# Fitting a nanobody to a fungal epimerase/dehydratase domain

A tryptophan, set on a strand beside a hydrophobic helix face, was the landmark of this site. The target was an NAD-dependent epimerase/dehydratase domain-containing protein from Agaricomycetes, and the binder was a nanobody. Nothing was measured: every structure and outcome here came from prediction.

Target sequence: MLYGRSGSILSILFKNAYEGKVAWPGTPGGRYSVVHCDDLAELYLLATEKAPLISGQIIDGANDVTESVDDLLEKLVQVSGAKGPYEYIKPSNPFEVAIGTSTLIRPYLGRTLLGWRPLKAGLIDHLEIYYNAWKASQGL

Starting nanobody: DVQLQESGGGLVQAGGSLRLSCAASGSILGILELGWWRQAPGKEREFVARIDIFAVTTLADSVKGRFTISIDSAENTLALQMNRLKPEDTAVYYCFADDDGDYWGQGTQVTVSS

Modelled complex:
């Protein structure tokens, strides 16, 4: 999941929280791989500069540590002032099942081939900053 | 690109029910939200309902308790179940998708007679 100045998925989550509902498809205990947009942009720059080294490879852009979905939702309730508790909703299609599935991405090739290392702090620890930036971008 | 096609509109008496469907085709994997908007004659297009990638459904206050939004996995269609229809629900209903940009169907007419 992309966070920072832009993140279409995260903006949907913030919009719902602003409207008073914090929810996630699936069951408790999930984890999610995240990356800051500035760190991902650096990966793209390195991949462009070093394209011959990575030809035919799939390069994953993610922070080294996954973040707990339960912790994310709990923090979002706190930050947004949405009425709690947050809830898990039964997925109704394969797309929602995919979102609710834990993602455990390890960015080995980006580190080894490109020297890429994410430098930005994690999503949950600074969630208030990103939520308030989203609000400002919406004129709220 | 996403292509949206509505169906199921028509004429119904007040208190009746209709079920609208929206078939999505093209590059649908990036869709973040699906929903319904409506436009009555001489009015601006107004929000009716949406469902998003977090399985969160949102309905306009004017339709809460009467309308239900869902995705039909077997047919890959977005549905709007409209119950206890009122003359005020008369409008062209548009299917909407948010997929890094706004995509709209051509609309389907719903007319509720008193």
């Amino acid at each position: 999941m992309l966070y920072g100045r832009s993140g279409s998925i995260l903006s949907i989550l913030f919009k719902n929280a602003y409207e008073g509902k914090v929810a996630w498809p699936g069951t408790p205990g999930g984890r999610y791989s995240v990356v800051h947009c500035d760190d991902l942009a650096e990966l793209y720059l390195l991949a462009t500069e070093k394209a011959p080294l990575i030809s035919g490879q799939i390069i994953d852009g993610a922070n080294d540590v996954t973040e707990s979905v339960d912790d994310l939702l709990e923090k979002l309730v706190q930050v947004s002032g949405a009425k709690g508790p947050y809830e898990y909703i039964k997925p109704s299609n394969p797309f929602e099942v995919a979102i609710g599935t834990s993602t455990l991405i390890r960015p080995y090739l980006g580190r080894t081939l490109l020297g890429w290392r994410p430098l930005k702090a994690g999503l949950i620890d600074h969630l208030e900053i990103y939520y308030n930036a989203w609000k400002a971008s919406q004129g709220l | 690109d996403v292509q949206l096609q509505e169906s199921g509109g028509g004429l119904v008496q007040a208190g009746g029910s209709l079920r609208l469907s929206c078939a999505a085709s093209g590059s649908i994997l990036g869709i973040l939200e699906l929903g319904w908007w409506r436009q009555a004659p001489g009015k601006e297009r107004e929000f009716v309902a949406r469902i998003d990638i977090f399985a969160v459904t949102t309905l306009a206050d004017s339709v809460k308790g009467r309308f239900t939004i869902s995705i039909d996995s077997a047919e890959n269609t977005l549905a709007l179940q409209m119950n206890r229809l009122k003359p005020e629900d008369t409008a062209v209903y548009y299917c909407f998708a948010d997929d890094d940009g706004d995509y709209w169907g051509q609309g389907t007419q719903v007319t509720v007679s008193s």

Numbering runs sequentially along each chain, without an antibody scheme. In the starting model, binder F54 in CDR2 lay against that tryptophan, W24, and the target's I9, I12, L13, P25 and I99. Nearby, binder E33 and R50 formed salt bridges with target K15 and E19, respectively. All swaps were made in the nanobody, and each step was compared with the parent sequence, meaning the best design up to that point.

## Step 1: I31F+L32Y

Both swaps fell in CDR1, where I31 had no lasting contact with the target and L32 rested against target S8. The predicted effect was positive, and both were kept.

Y32 now lay against target I12, binder L29 picked up target N93, and F31 found no regular partner. The larger ring at 32 may have covered the hydrophobic helix better, although an indirect contribution from F31 could not be excluded.

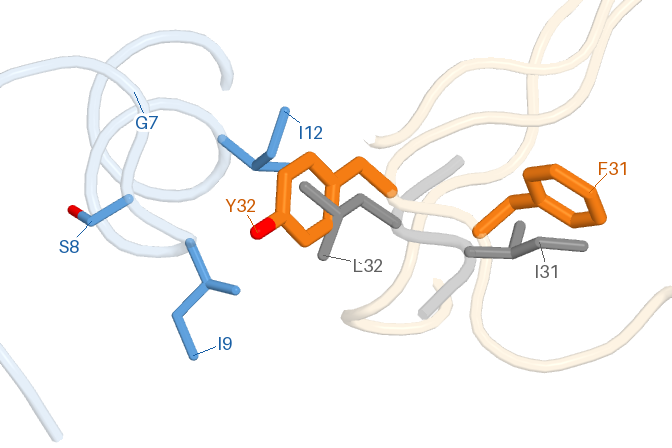
L32Y and I31F near target G7, S8, I9 and I12, with old side chains in gray, new ones in orange and target residues in blue. In every panel, a dashed line is a polar contact in that particular model; some don't hold up in repeat predictions, and the text doesn't count them.

## Step 2: R50W+A55Y

In CDR2, R50 paired with target E19 while sitting near the like-charged K15, and A55 nestled against target I89 and E96. The variant was far inferior by the score.

The model could not place the nanobody reliably, so there were no new contacts to read. Tryptophan in a charged patch or tyrosine in a space fitted to alanine could each have been responsible.

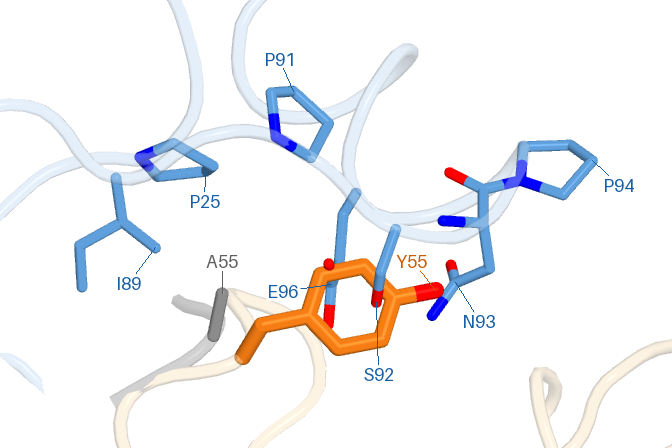
A55Y laid onto the earlier pose, near target P25, I89, P94 and E96.

## Step 3: E33W+F54Y

Binder E33 touched target I12 and formed the salt bridge with K15, while F54 occupied the hydrophobic patch around target W24. This pair was predicted to destabilize the complex severely.

Again no trustworthy pose emerged. E33W removed a charge pair, and F54Y added a hydroxyl where it might have been buried without a hydrogen-bond partner. Their separate costs remained unknown.

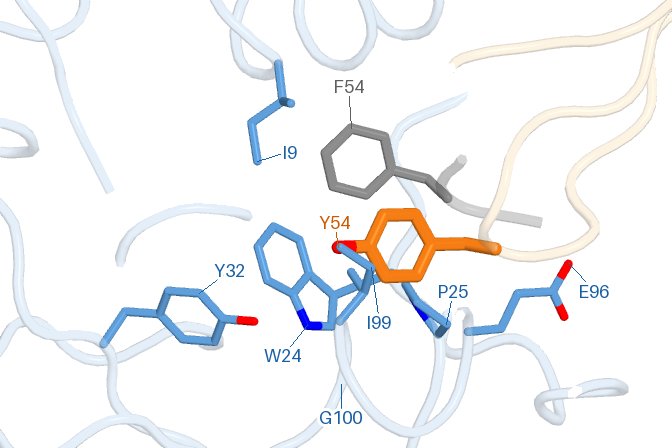
F54Y laid onto the earlier pose, near the target's I9, W24, P25, Y32 and I99.

## Step 4: T58K+G101R

T58 in CDR2 only grazed target E19, and G101 in CDR3 stayed clear of the target. The modelled interface improved, and both swaps joined the parent sequence.

K58 formed a salt bridge with target E19, whereas R101 made no persistent contact. Lysine had the reach and charge that threonine lacked, making it the likelier contributor, though it was not tested alone.

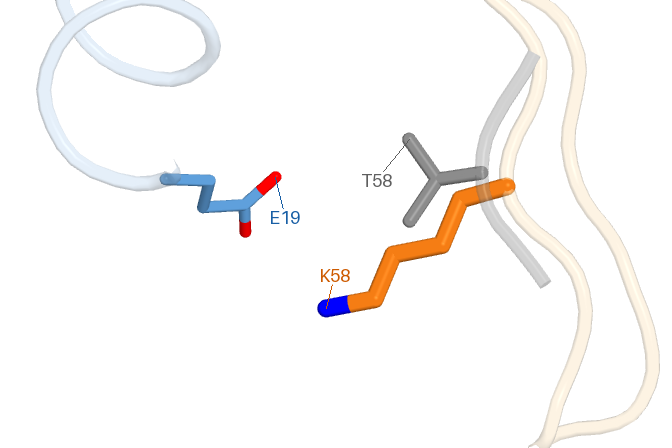
T58K beside target E19.

## Step 5: Y32N+R50N

In the current parent sequence, Y32 hydrogen-bonded to the backbone of target G7 and leaned on I9 and I12. R50 still paired with target E19, close to K15. The predicted effect of two asparagines was negative.

N32 retained only target I12, and N50 fell out of contact. Both replacements were probably too short to do the work of the originals.

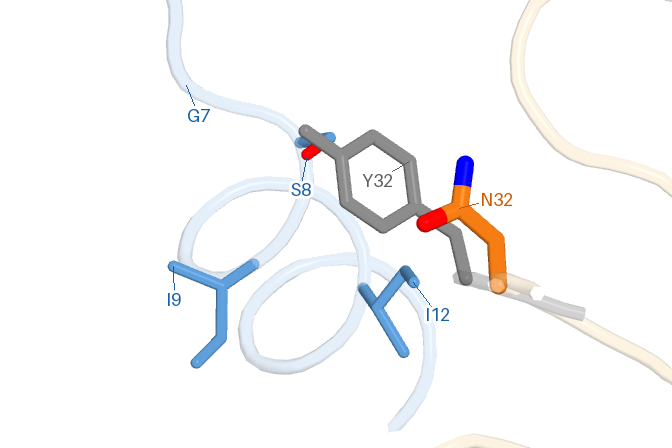
Y32N near target G7, S8, I9 and I12.

## Step 6: Y32P+D52A

These swaps replaced Y32, with its contacts to target G7, I9 and I12, and CDR2's D52, which touched target I12 and hydrogen-bonded to N16. The modelled interface deteriorated sharply.

No dependable binding arrangement was found. Proline may have distorted CDR1, and alanine could not supply aspartate's side-chain hydrogen bond, so either swap was a plausible cause.

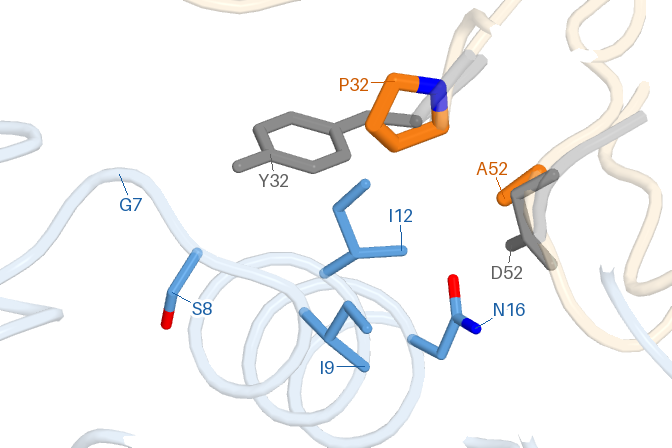
Y32P and D52A near target G7, I9, I12 and N16.

## Step 7: R50Q+D100T

R50 had the attractive target E19 and the repulsive K15 as neighbors, while D100 in CDR3 brushed target G7. The predicted effect was essentially neutral, and the parent sequence stayed.

Q50 skimmed target K15, and T100 lost contact. Binder K58 gained a hydrogen bond to target N16 but also came close to K15. Losing arginine's salt bridge may have been offset by losing its repulsion, suggesting that this bridge was dispensable with K58 present.

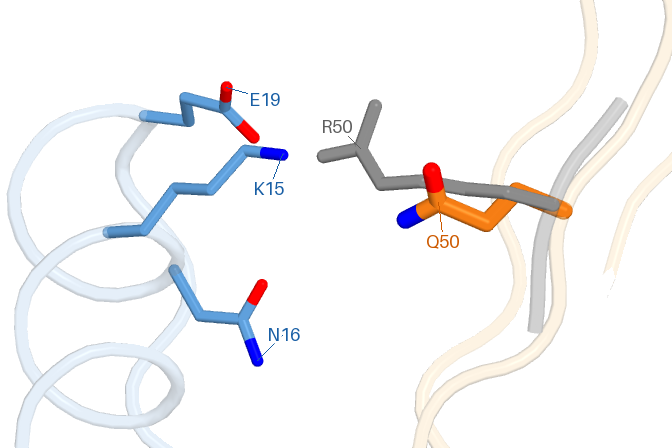
R50Q near target K15, N16 and E19.

## Step 8: G30N+Y32L

G30 in CDR1 lightly touched target F95, and Y32, here returned to leucine, spanned target G7, I9 and I12. The result was inferior by the score.

N30 did not engage the target, and L32 reached only I12. Leucine could not provide the hydrogen bond to target G7, which supported a role for tyrosine, but giving up glycine's backbone freedom may also have mattered.

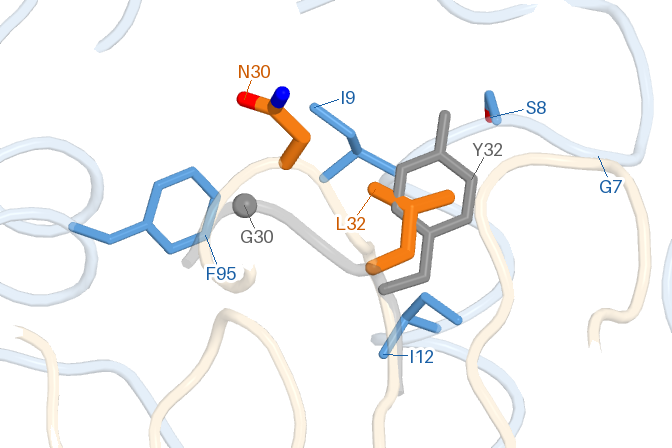
Y32L and G30N near target G7, I9, I12 and F95.

## Step 9: G30D+A55F

G30 sat at the edge of target F95, and A55 lay against target I89 and E96. Together the swaps were predicted to destabilize the complex.

F55 kept target E96 but traded I89 for P25. D30 had no consistent partner, and binder L29 lost target N93. The ring may have been too large for alanine's place, while aspartate may have shifted CDR1.

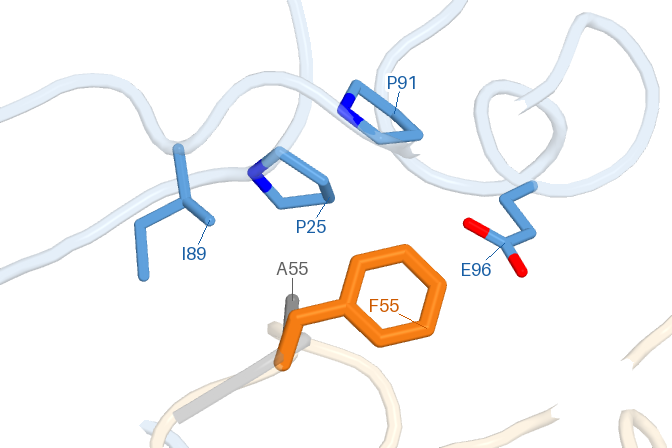
A55F near target P25, I89, P91 and E96.

## Step 10: I53M+A55P

In the parent sequence, CDR2's I53 rested on target F95, and A55 on target I89 and E96. This variant was superior by the score, so both swaps were carried forward.

M53 reached target I9, I12 and I99 as well as F95, and P55 preserved alanine's contacts. Binder R50 settled against target K15, while L29 let go of F95. Flexible methionine probably fitted between the hydrophobic helices better than branched isoleucine, and proline may have stiffened the loop. The gain belonged to the pair.

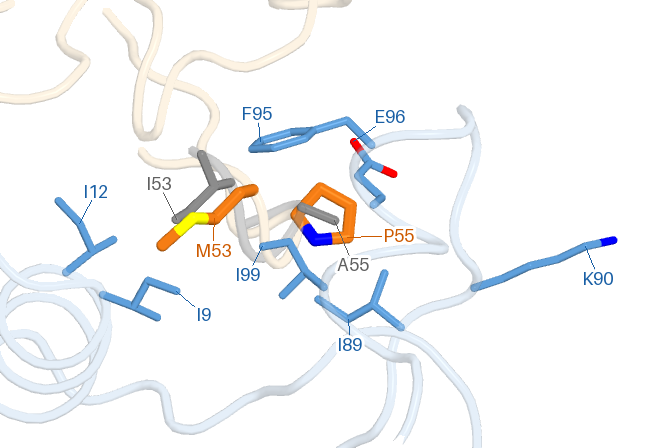
I53M and A55P near target I9, I12, I89, F95, E96 and I99.

## Step 11: G30D+P55G

G30 had a faint contact with target F95, and P55 sat against target I89 and E96. The predicted effect was strongly negative.

G55 made a backbone hydrogen bond to target E96, and D30 stayed off the surface. Binder R50 and K58 lost their close packing with target K15 and E19, respectively. The new hydrogen bond apparently could not make up for the missing proline ring, a looser CDR2 or the change at 30.

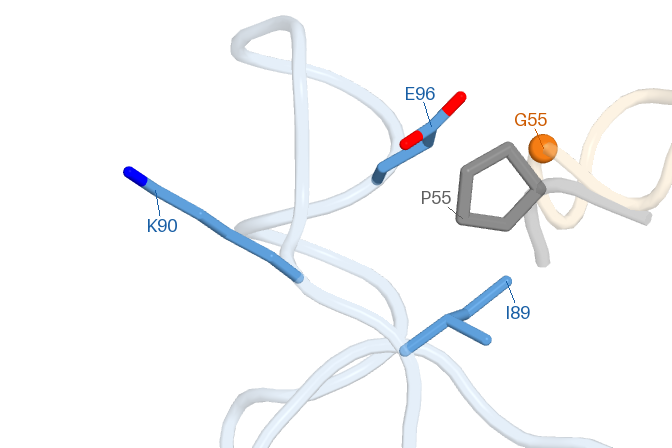
P55G near target I89, K90 and E96.

## Step 12: L29F+D100T

L29 in CDR1 lay against target N93, and D100 made glancing contact with target G7. The modelled interface deteriorated.

F29 still touched target N93, and T100 touched nothing consistently. D100T had appeared in the neutral step 7, which cast some suspicion on the bulkier F29, but the contacts did not explain the decline.

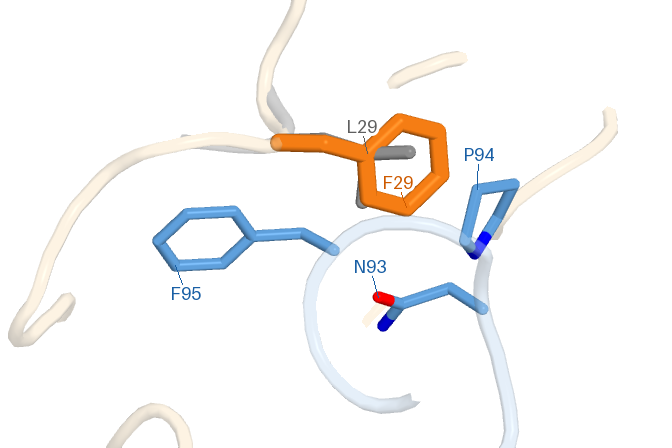
L29F near target N93, P94 and F95.

## Step 13: F31M+R50W

F31 just reached target F95, while R50 lay along target K15 and formed its salt bridge with E19. These swaps were predicted to destabilize the complex greatly.

As in step 2, the model found no convincing pose. R50W was common to both steps, and glutamine had been tolerated there, so tryptophan's rigid bulk was a likelier problem than the lost charge.

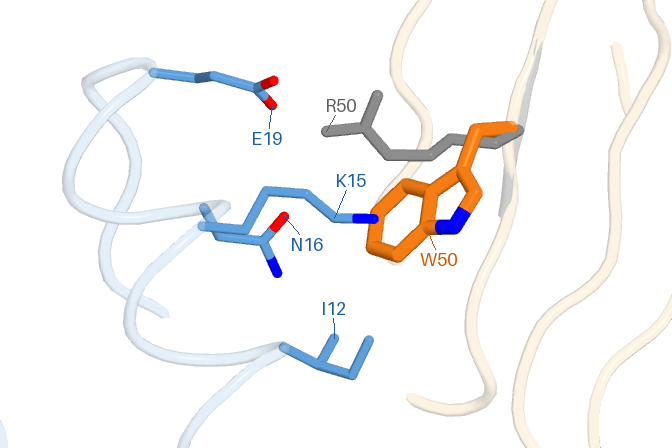
R50W laid onto the earlier pose, near target I12, K15, N16 and E19.

## Step 14: G30E+Y32G

G30 grazed target F95, and Y32 by now made only light contact with target G7, I9 and I12. The variant came out inferior by the score.

E30 found no partner, and G32 kept only a trace of contact with target I12. Binder L29 regained target F95, but R50 and K58 no longer pressed against target K15 and E19. Altering CDR1 may have shifted how the whole nanobody sat.

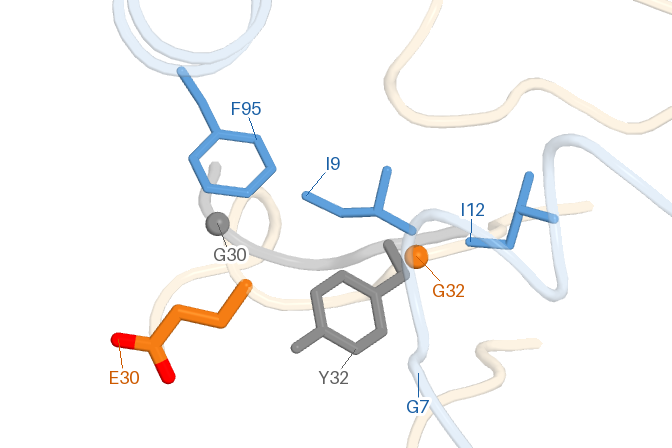
Y32G and G30E near target G7, I9, I12 and F95.

## Step 15: G30N+P55G

The residues replaced were again G30, at the rim of target F95, and P55, against target I89 and E96. The modelled interface deteriorated markedly.

G55 hardly reached those partners, and N30 made no stable contact. Binder L29 gained target F95, while R50 and K58 loosened as in step 11. G30N and G30D had accompanied smaller losses in steps 8 and 9, pointing to P55G as the probable main cost.

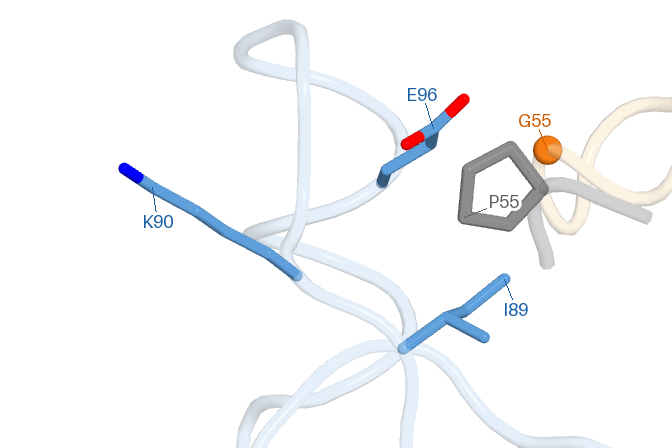
P55G beside target I89, K90 and E96.

## The final design

The best design was the one from step 10, carrying I31F+L32Y+I53M+A55P+T58K+G101R. It was far superior to the start by the score, although its predicted interface was only moderately confident.

Final nanobody: DVQLQESGGGLVQAGGSLRLSCAASGSILGFYELGWWRQAPGKEREFVARIDMFPVTKLADSVKGRFTISIDSAENTLALQMNRLKPEDTAVYYCFADDDRDYWGQGTQVTVSS

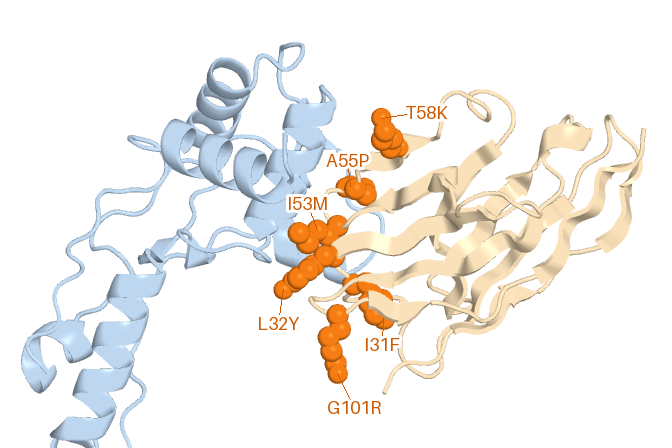
The final complex, with the target in pale blue, the binder in pale orange and side chains that differ from the start as orange spheres.

## What the predictions favored

CDR2 carried most of the modelled interface. The predictions favored a flexible hydrophobic residue at binder 53, with methionine reaching target I9, I12, F95 and I99, and phenylalanine at 54 against the W24 patch. Position 55 suited a compact side chain, proline or alanine, beside target I89 and E96. Binder V56 lay against target N16 and K21.

The polar side of the site was matched by binder E33 opposite target K15, D52 hydrogen-bonding to N16, and long, positive side chains at 50 and 58 near E19. Glutamine appeared acceptable at 50. In CDR1, the favored designs kept L29, G30 and Y32, while F31 and CDR3's R101 had no clear direct role.

The choices to avoid were tryptophan at 50, glycine or aromatics at 55, smaller residues at 32, and polar or acidic replacements for G30. Disturbing E33, D52 or F54 also looked risky. Because every swap came in a pair, these preferences remained inferences about predicted binding.